# Mutating a minibinder against a thioredoxin-dependent peroxiredoxin

The target was a thioredoxin-dependent peroxiredoxin, a member of a family of enzymes that reduce peroxides.

Target sequence: MDLEFDVVELEAADHVEEGEQAPDFTRPLVNDEYWEDVALSELTEEGPVVLVFYPMDGAFPATYIWNELRDRDFADYDGTVVGLSISSPYEHKTFIEERDVSFRFFSDPANGVAEAYGIVNDLDGMTGVREPRPATFVLDEDRTVRYAWVAGEWPDFPEYDELEAAVERVV

Starting sequence of the 83-residue minibinder: GVYELIDELEEEEDEEEREEILRETFEELLKKVEEKGDNKVAKIQFEKMALVFFTVPGLQSHAKFIDDLRWHVDNFMRDFGLQ

The two are predicted to dock like this:
């Protein structure tokens, strides 16, 4: 039995770009204890935000993205790092516990935020499920995009040295 | 079985051998998927999982990678009843 493993190119996305103001939104923001509705603008008013879109908790490439951010000590940066996916708040709590994650996650089951950012992905083959394309945005205090990476294939990963440099410029 | 192959993968230092063991691991997992019959979602998710694990650079030699492989395989087998 021969398995073939080639990356899949994704359609060009008309996504939010550097220099634009990122769309605001309000969604449940989940930590290891509880969740509550938080607006993205509430976070950016406190400082820069690294906003990381991924399909759902336990999605295969997501673990590598979150491992890399942890290993680069992003949780210790003077800004805020938050994830966003279609997983429910209950699923986020389980993910935080099982992977020993120190980040917080927005829950967007309807995928409306990914639509506003232009990064909807429909690659799963699951009827009725639409998910974010993996993407990472660094936002300053005015919610202006200072760095944008959006996956161009499956699987795909950001250039972490560039992401870290972008974060260093805004914190 | 799948888990014995993951153990073997973790212990092997030769990169070409590690890639072959990883292939055997996913071939064994595919057998379990096929034994459950015509589950299209399981097959698609299997292929997506395999694609990630075969294309992440340095995967076979990285301890975190082996831990991630165990975690994802365990969840996949539980979620689709493939024990």
């Amino acid at each position: 039995m021969d398995l073939e493993f080639d990356v899949v190119e994704l359609e060009a996305a008309d996504h939010v770009e550097e220099g634009e103001q990122a769309p605001d939104f309000t969604r449940p923001l989940v930590n290891d204890e509880y969740w509550e509705d938080v607006a993205l603008s509430e976070l950016t008013e406190e400082g820069p935000v690294v906003l990381v879109f991924y399909p759902m908790d336990g999605a295969f490439p997501a673990t590598y993205i979150w491992n890399e951010l942890r290993d680069r000590d992003f949780a210790d940066y003077d800004g805020t790092v938050v994830g966003l996916s279609i997983s429910s708040p209950y699923e986020h709590k389980t993910f935080i516990e099982e992977r020993d994650v120190s980040f917080r996650f927005f829950s967007d089951p309807a995928n409306g935020v990914a639509e506003a950012y232009g990064i909807v992905n429909d690659l799963d083959g699951m009827t009725g499920v639409r998910e974010p394309r993996p993407a990472t945005f660094v936002l300053d205090e005015d919610r202006t995009v200072r760095y944008a990476w959006v996956a161009g294939e499956w699987p795909d990963f950001p250039e972490y040295d560039e992401l870290e440099a972008a974060v260093e410029r805004v914190v | 079985g799948v888990y014995e192959l993951i153990d073997e993968l973790e212990e092997e230092e030769d990169e070409e051998e590690r890639e072959e063991i990883l292939r055997e691991t996913f071939e064994e997992l595919l057998k379990k998927v096929e034994e459950k019959g015509d589950n299209k979602v399981a097959k698609i998710q299997f292929e997506k999982m395999a694609l990630v694990f075969f294309t992440v650079p340095g995967l076979q030699s990285h301890a975190k990678f082996i831990d991630d492989l165990r975690w994802h395989v365990d969840n996949f087998m539980r979620d689709f009843g493939l024990q």

The site on the target combined the N-terminal stretch around Leu3 and Phe5, loops bearing Phe60, Asp124 and Trp154, and a helical surface that included Thr63, Tyr64, Asn67, Arg70, Asp71 and Arg99. All structures and effects described here were predicted by a model, and none was tested in the laboratory. Each mutant was made from the current lead, initially the starting design, and compared with it.

## R23Y

Arg23, in the binder's second helix, hydrogen-bonded to the backbone of target Leu3. Replacing it with tyrosine was predicted to be harmful. The ring lay against Leu3, and the hydrogen bond moved to the backbone of target Met1, an exchange that did not clearly explain the setback.

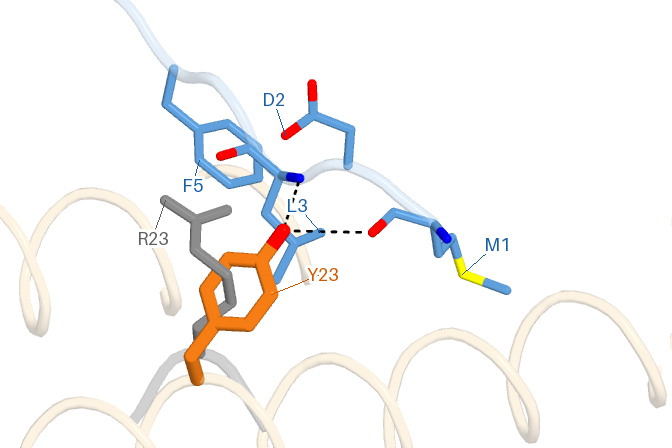
R23Y, with the old side chain in gray, the new one in orange, and target Met1, Asp2, Leu3 and Phe5 in blue. In every panel, a dashed line is a polar contact in that particular model; the description keeps to bonds found in a majority of the models.

## M49V

In the binder's third helix, Met49 rested against target Phe60. With valine there, the design was far less likely to bind, by the model, and could not be placed reliably on the target. A short, β-branched side chain may have failed to reach Phe60 and also suited the helix less well.

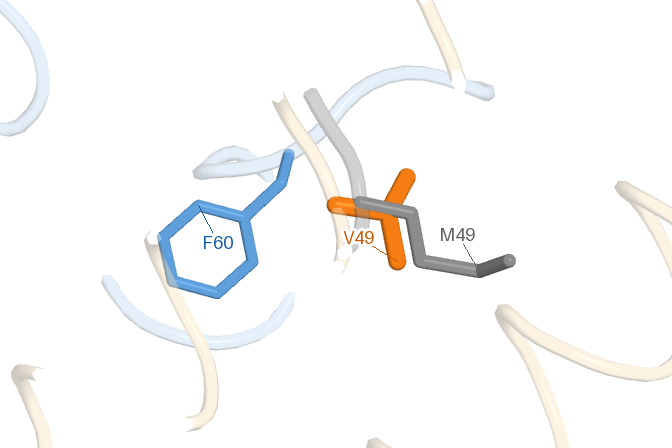
M49V beside target Phe60.

## K48M

The neighbouring binder residue, Lys48, lay against target Phe60 and Trp154. The modelled interaction got weaker when it became methionine. The new side chain kept both partners and added target Pro61 and Pro155, while binder Phe46 lost touch with target Leu3. Perhaps the lysine's charged tip was worth more than the extra nonpolar contact.

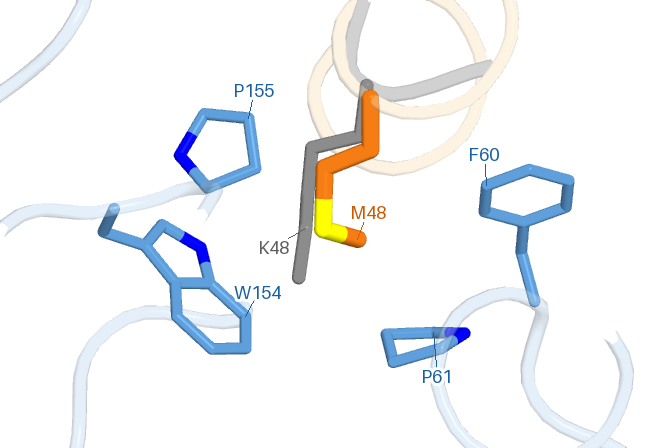
K48M with target Phe60, Pro61, Trp154 and Pro155, the old binder superimposed on the new pose.

## F53L

Phe53, also in the binder's third helix, contacted target Tyr64. Mutation to leucine was expected to hurt badly. The model found no dependable arrangement for the complex, so I could only infer that the aromatic ring was needed to meet Tyr64 or to support the binder's own fold.

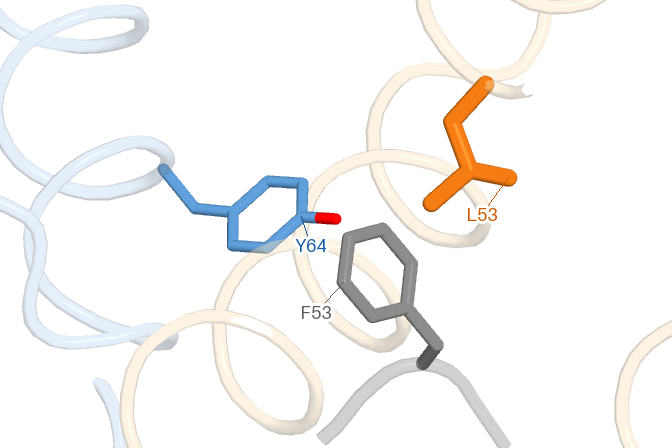
F53L near target Tyr64, with the mutant superimposed on the earlier design's pose.

## L59K

Leu59 sat in the loop between the binder's third and fourth helices, without a consistent target contact. Lysine at this position was predicted to be helpful, and the mutant became the current lead. Lys59 reached target Tyr64, and binder Thr55 gained a contact with target Pro155. A long, flexible chain probably lay along the tyrosine ring more easily than branched leucine could.

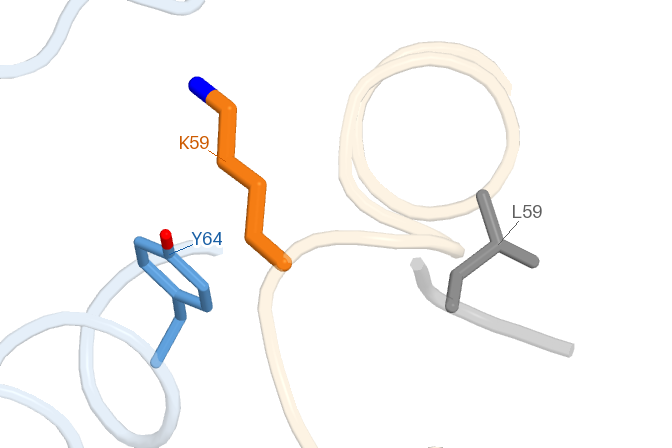
L59K and target Tyr64, with the old binder overlaid on the new pose.

## R23Y and K64D

This mutant paired tyrosine at binder position 23 with aspartate at 64, in the fourth helix. Arg23 had bonded to the backbone of target Leu3, while Lys64 formed a salt bridge with target Asp71 but sat near the target's positive Arg70. Together the mutations made the design more likely to bind, by the model, and both were carried forward.

Tyr23 rested on Leu3, and Asp64 reversed the charge pairing, bridging to Arg70 while lying near negative Asp71. Since R23Y alone had been unfavourable, Arg70 may have been the better partner for position 64. However, K64D was never tried alone, and the background now included Lys59.

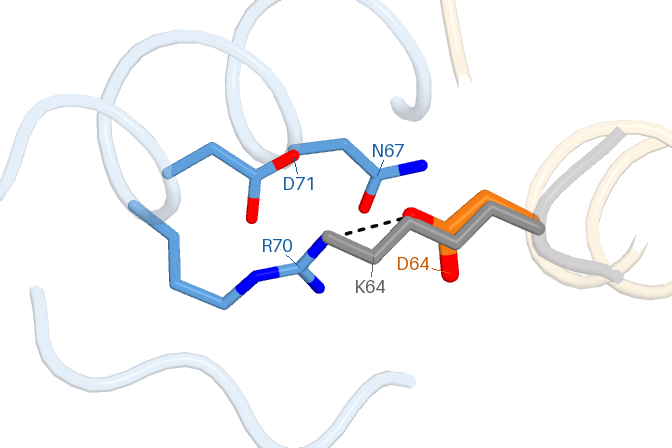
K64D among target Asn67, Arg70 and Asp71.

## I44H and H72Y

Binder Ile44, in the third helix, touched target Gly125. His72, in the fourth, fitted against target Phe60 and Thr63, hydrogen-bonding to Thr63 and the Phe60 backbone. Changing them to histidine and tyrosine, respectively, made the modelled interaction much weaker.

Both new residues found hydrogen bonds, His44 to the target backbone at Leu123 and Asp124, and Tyr72 to target Ala59 and Thr63. Yet binder Glu27, Val52 and Asp68 lost packing contacts. The larger ring at 72 may have shifted the interface, though either mutation could have been responsible.

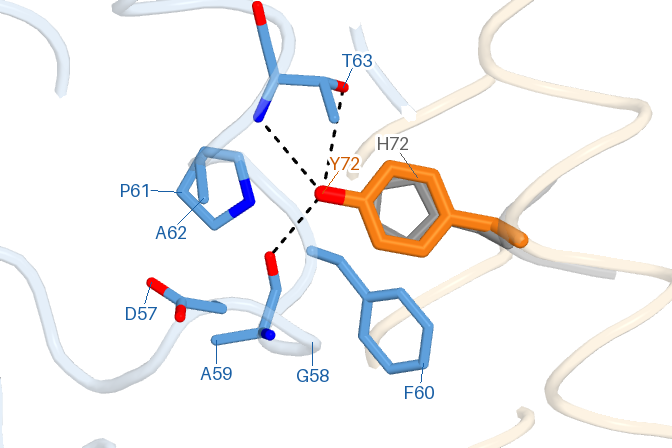
H72Y alongside the target segment from Asp57 to Thr63.

## P57F

Pro57, in the binder loop after the third helix, had no lasting contact with the target. Phenylalanine in its place was expected to help, and it joined the current lead. Phe57 had no regular partner either, but binder Leu51 now met target Pro155, and binder Phe54 met target Phe5. The benefit was presumably indirect, with the loss of proline's backbone constraint letting the adjoining helix settle.

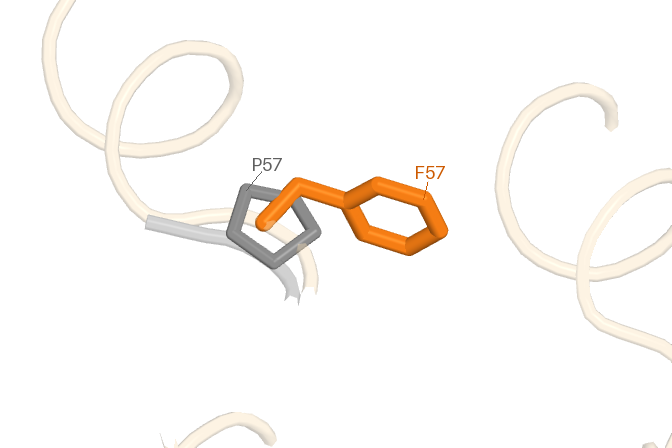
P57F, with no target residue near enough to be drawn.

## D68H and F76W

In the binder's fourth helix, Asp68 hydrogen-bonded to target Thr63 and Asn67 and formed a salt bridge with target Arg99, whereas binder Phe76 made no persistent contact across the interface. Histidine at 68 with tryptophan at 76 was predicted to be very harmful.

His68 touched target Thr63, Tyr64 and Asn67 without those polar bonds, and Trp76 gained no stable partner. Binder Gln60 also lost its hydrogen bond to Asn67. The broken network was a plausible cause, although the tryptophan might have disturbed the fold as well.

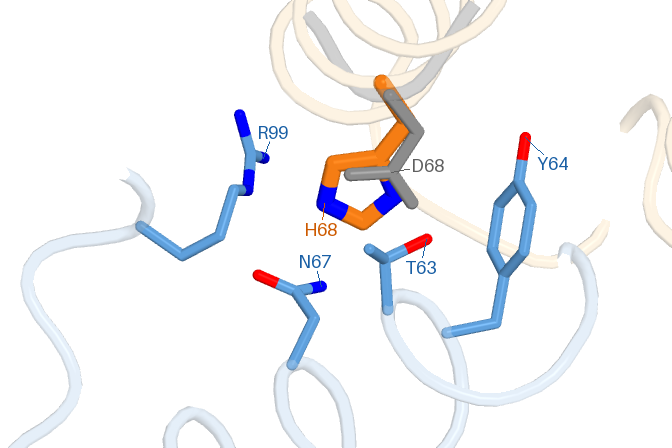
D68H with target Thr63, Tyr64, Asn67 and Arg99.

## D68Y

Here binder Asp68, the partner of target Thr63, Asn67 and Arg99, was mutated on its own to tyrosine. By the model, binding became much less likely. Tyr68 lay against target Thr63 and Tyr64 and bonded to the backbone of target Phe60, but the salt bridge and original hydrogen bonds were gone. Both replacements at 68 thus suggested that this spot suited a small carboxylate better than a ring.

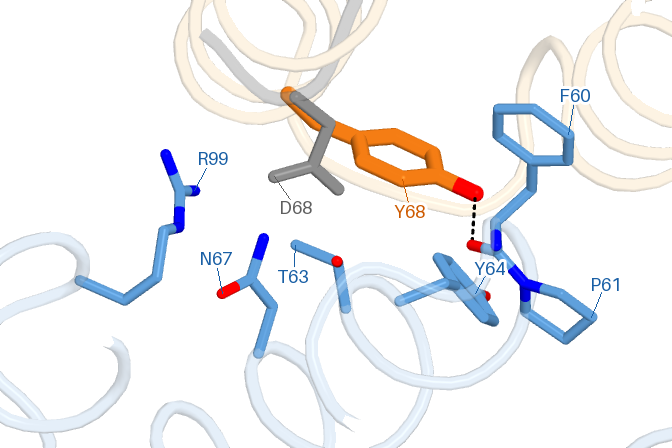
D68Y with target Phe60, Pro61, Thr63, Tyr64, Asn67 and Arg99.

## K59M

Lys59 in the binder loop leaned on target Tyr64. Swapping it for methionine was predicted to be harmless but of no real benefit, so lysine stayed. Met59 kept the same contact, suggesting that a long, unbranched chain mattered more here than a positive charge.

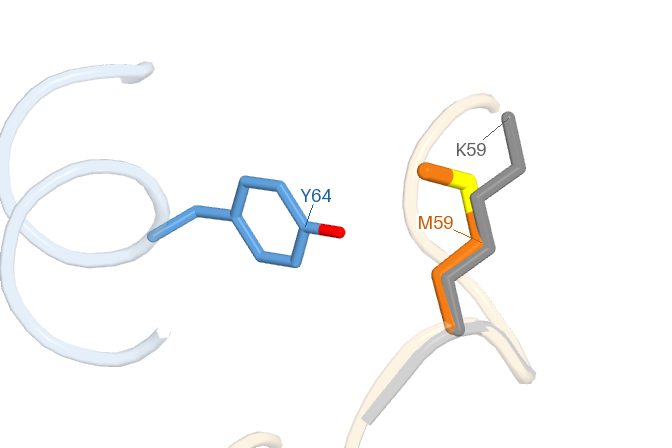
K59M next to target Tyr64.

## Q60I

Next along the binder loop, Gln60 touched target Tyr64 and hydrogen-bonded to target Asn67. Isoleucine was expected to hurt. It preserved the Tyr64 contact, but its side chain could not make the hydrogen bond, which probably accounted for part of the cost. Farther away, binder Lys48 lost its hold on target Leu123 and Asp124.

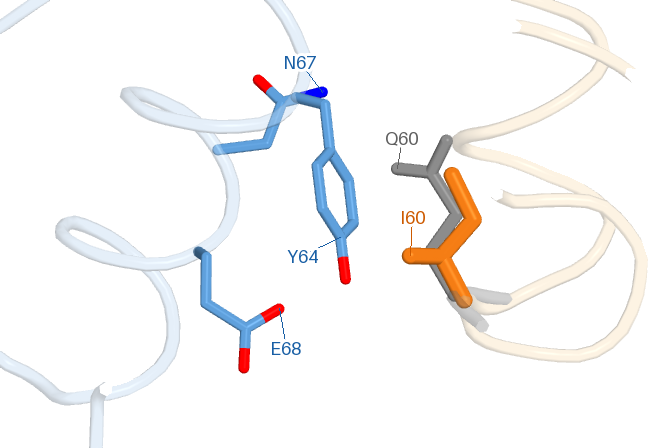
Q60I near target Tyr64, Asn67 and Glu68.

## Y23N and V56M

In the current lead, Tyr23 lay against target Asp2 and Leu3 and bonded to the Leu3 backbone. Val56, at the end of the binder's third helix, touched target Tyr64 and Phe157. With asparagine and methionine at these respective positions, the modelled interaction weakened.

Asn23 made only a hydrogen bond to the backbone of target Met1, while Met56 retained valine's partners. Binder Phe54 and Lys59 lost their target contacts. Either the missing ring or crowding by methionine could have contributed.

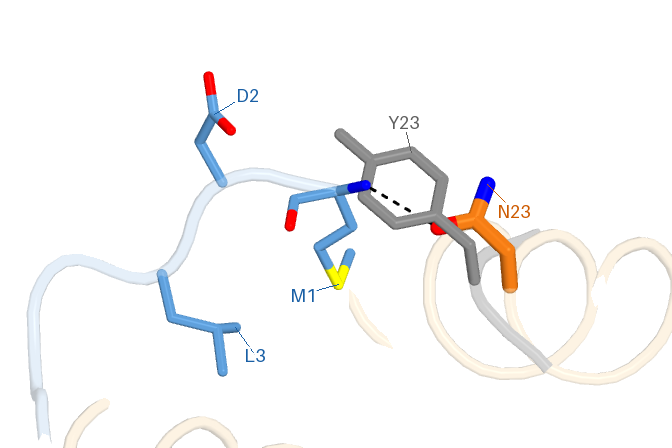
Y23N beside target Met1, Asp2 and Leu3.

## Y23R and M49Y

Binder Tyr23, which contacted target Asp2 and Leu3, reverted to arginine, and binder Met49, which rested on target Phe60, became tyrosine. The pair was predicted to do considerable harm. Arg23 kept the bond to the Leu3 backbone, but Tyr49 left Phe60 and only grazed target Gly58. As with M49V, a poor fit to Phe60 seemed plausible, although the reversion's share could not be separated out.

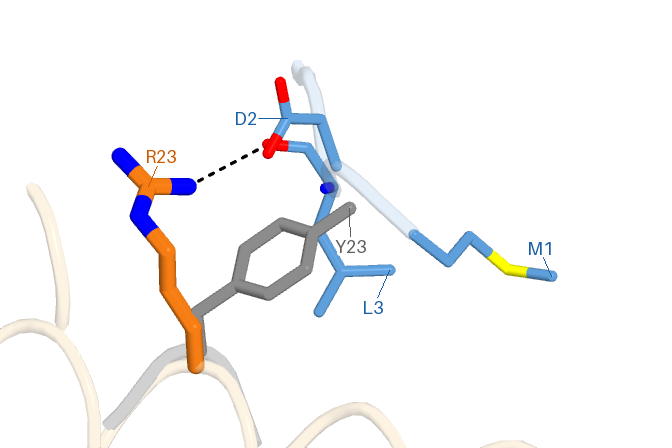
Y23R beside target Met1, Asp2 and Leu3.

## W71Q

Trp71, in the binder's fourth helix, covered target Thr63, Phe95 and Arg99 and hydrogen-bonded to target Glu98. Glutamine left the modelled interaction far weaker. Gln71 held no consistent contact, and binder Lys59, Gln60 and Asp64 lost interactions with target Tyr64, Asn67 and Arg70, respectively. The broad indole ring probably anchored this whole side of the interface.

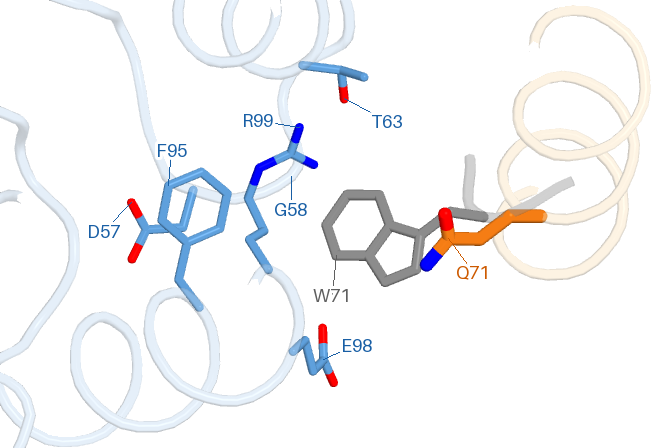
W71Q with target Asp57, Gly58, Thr63, Phe95, Glu98 and Arg99.

## The design with R23Y, P57F, L59K and K64D

The best design carried these four mutations. By the model, it was far more likely to bind than the start, and its interface was predicted with confidence.

Final sequence: GVYELIDELEEEEDEEEREEILYETFEELLKKVEEKGDNKVAKIQFEKMALVFFTVFGKQSHADFIDDLRWHVDNFMRDFGLQ

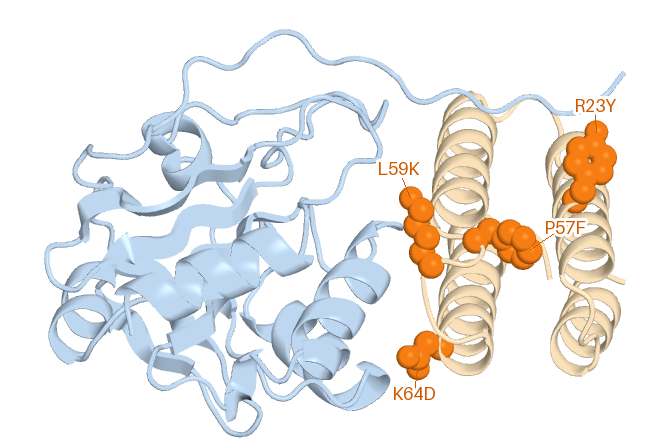
The whole final complex, with the target in pale blue, the binder in pale orange, and side chains that differ from the start as orange spheres.

## What this target wanted from a binder

The predictions favoured a largely nonpolar third helix laid across target Phe5, Phe60, Trp154 and Pro155. Within that binder helix, they preferred methionine at 49, phenylalanine over leucine at 53, and lysine over methionine at 48. In the following loop they favoured phenylalanine over proline at 57, a long, flexible side chain at 59 to meet target Tyr64, and a hydrogen-bonding one at 60 for target Asn67.

On the binder's fourth helix, the modelled interface depended on a small acid at 68 and a broad aromatic ring at 71, both facing target Thr63 and Arg99. An acid at binder position 64, opposite target Arg70, was favoured in combination with tyrosine at 23.

The changes to avoid, according to the predictions, were a ring at binder position 68, smaller side chains at 49, 53 or 71, and I44H together with H72Y. New contacts were a poor guide on their own, since several mutants gained them while giving up established ones and were predicted to bind less well.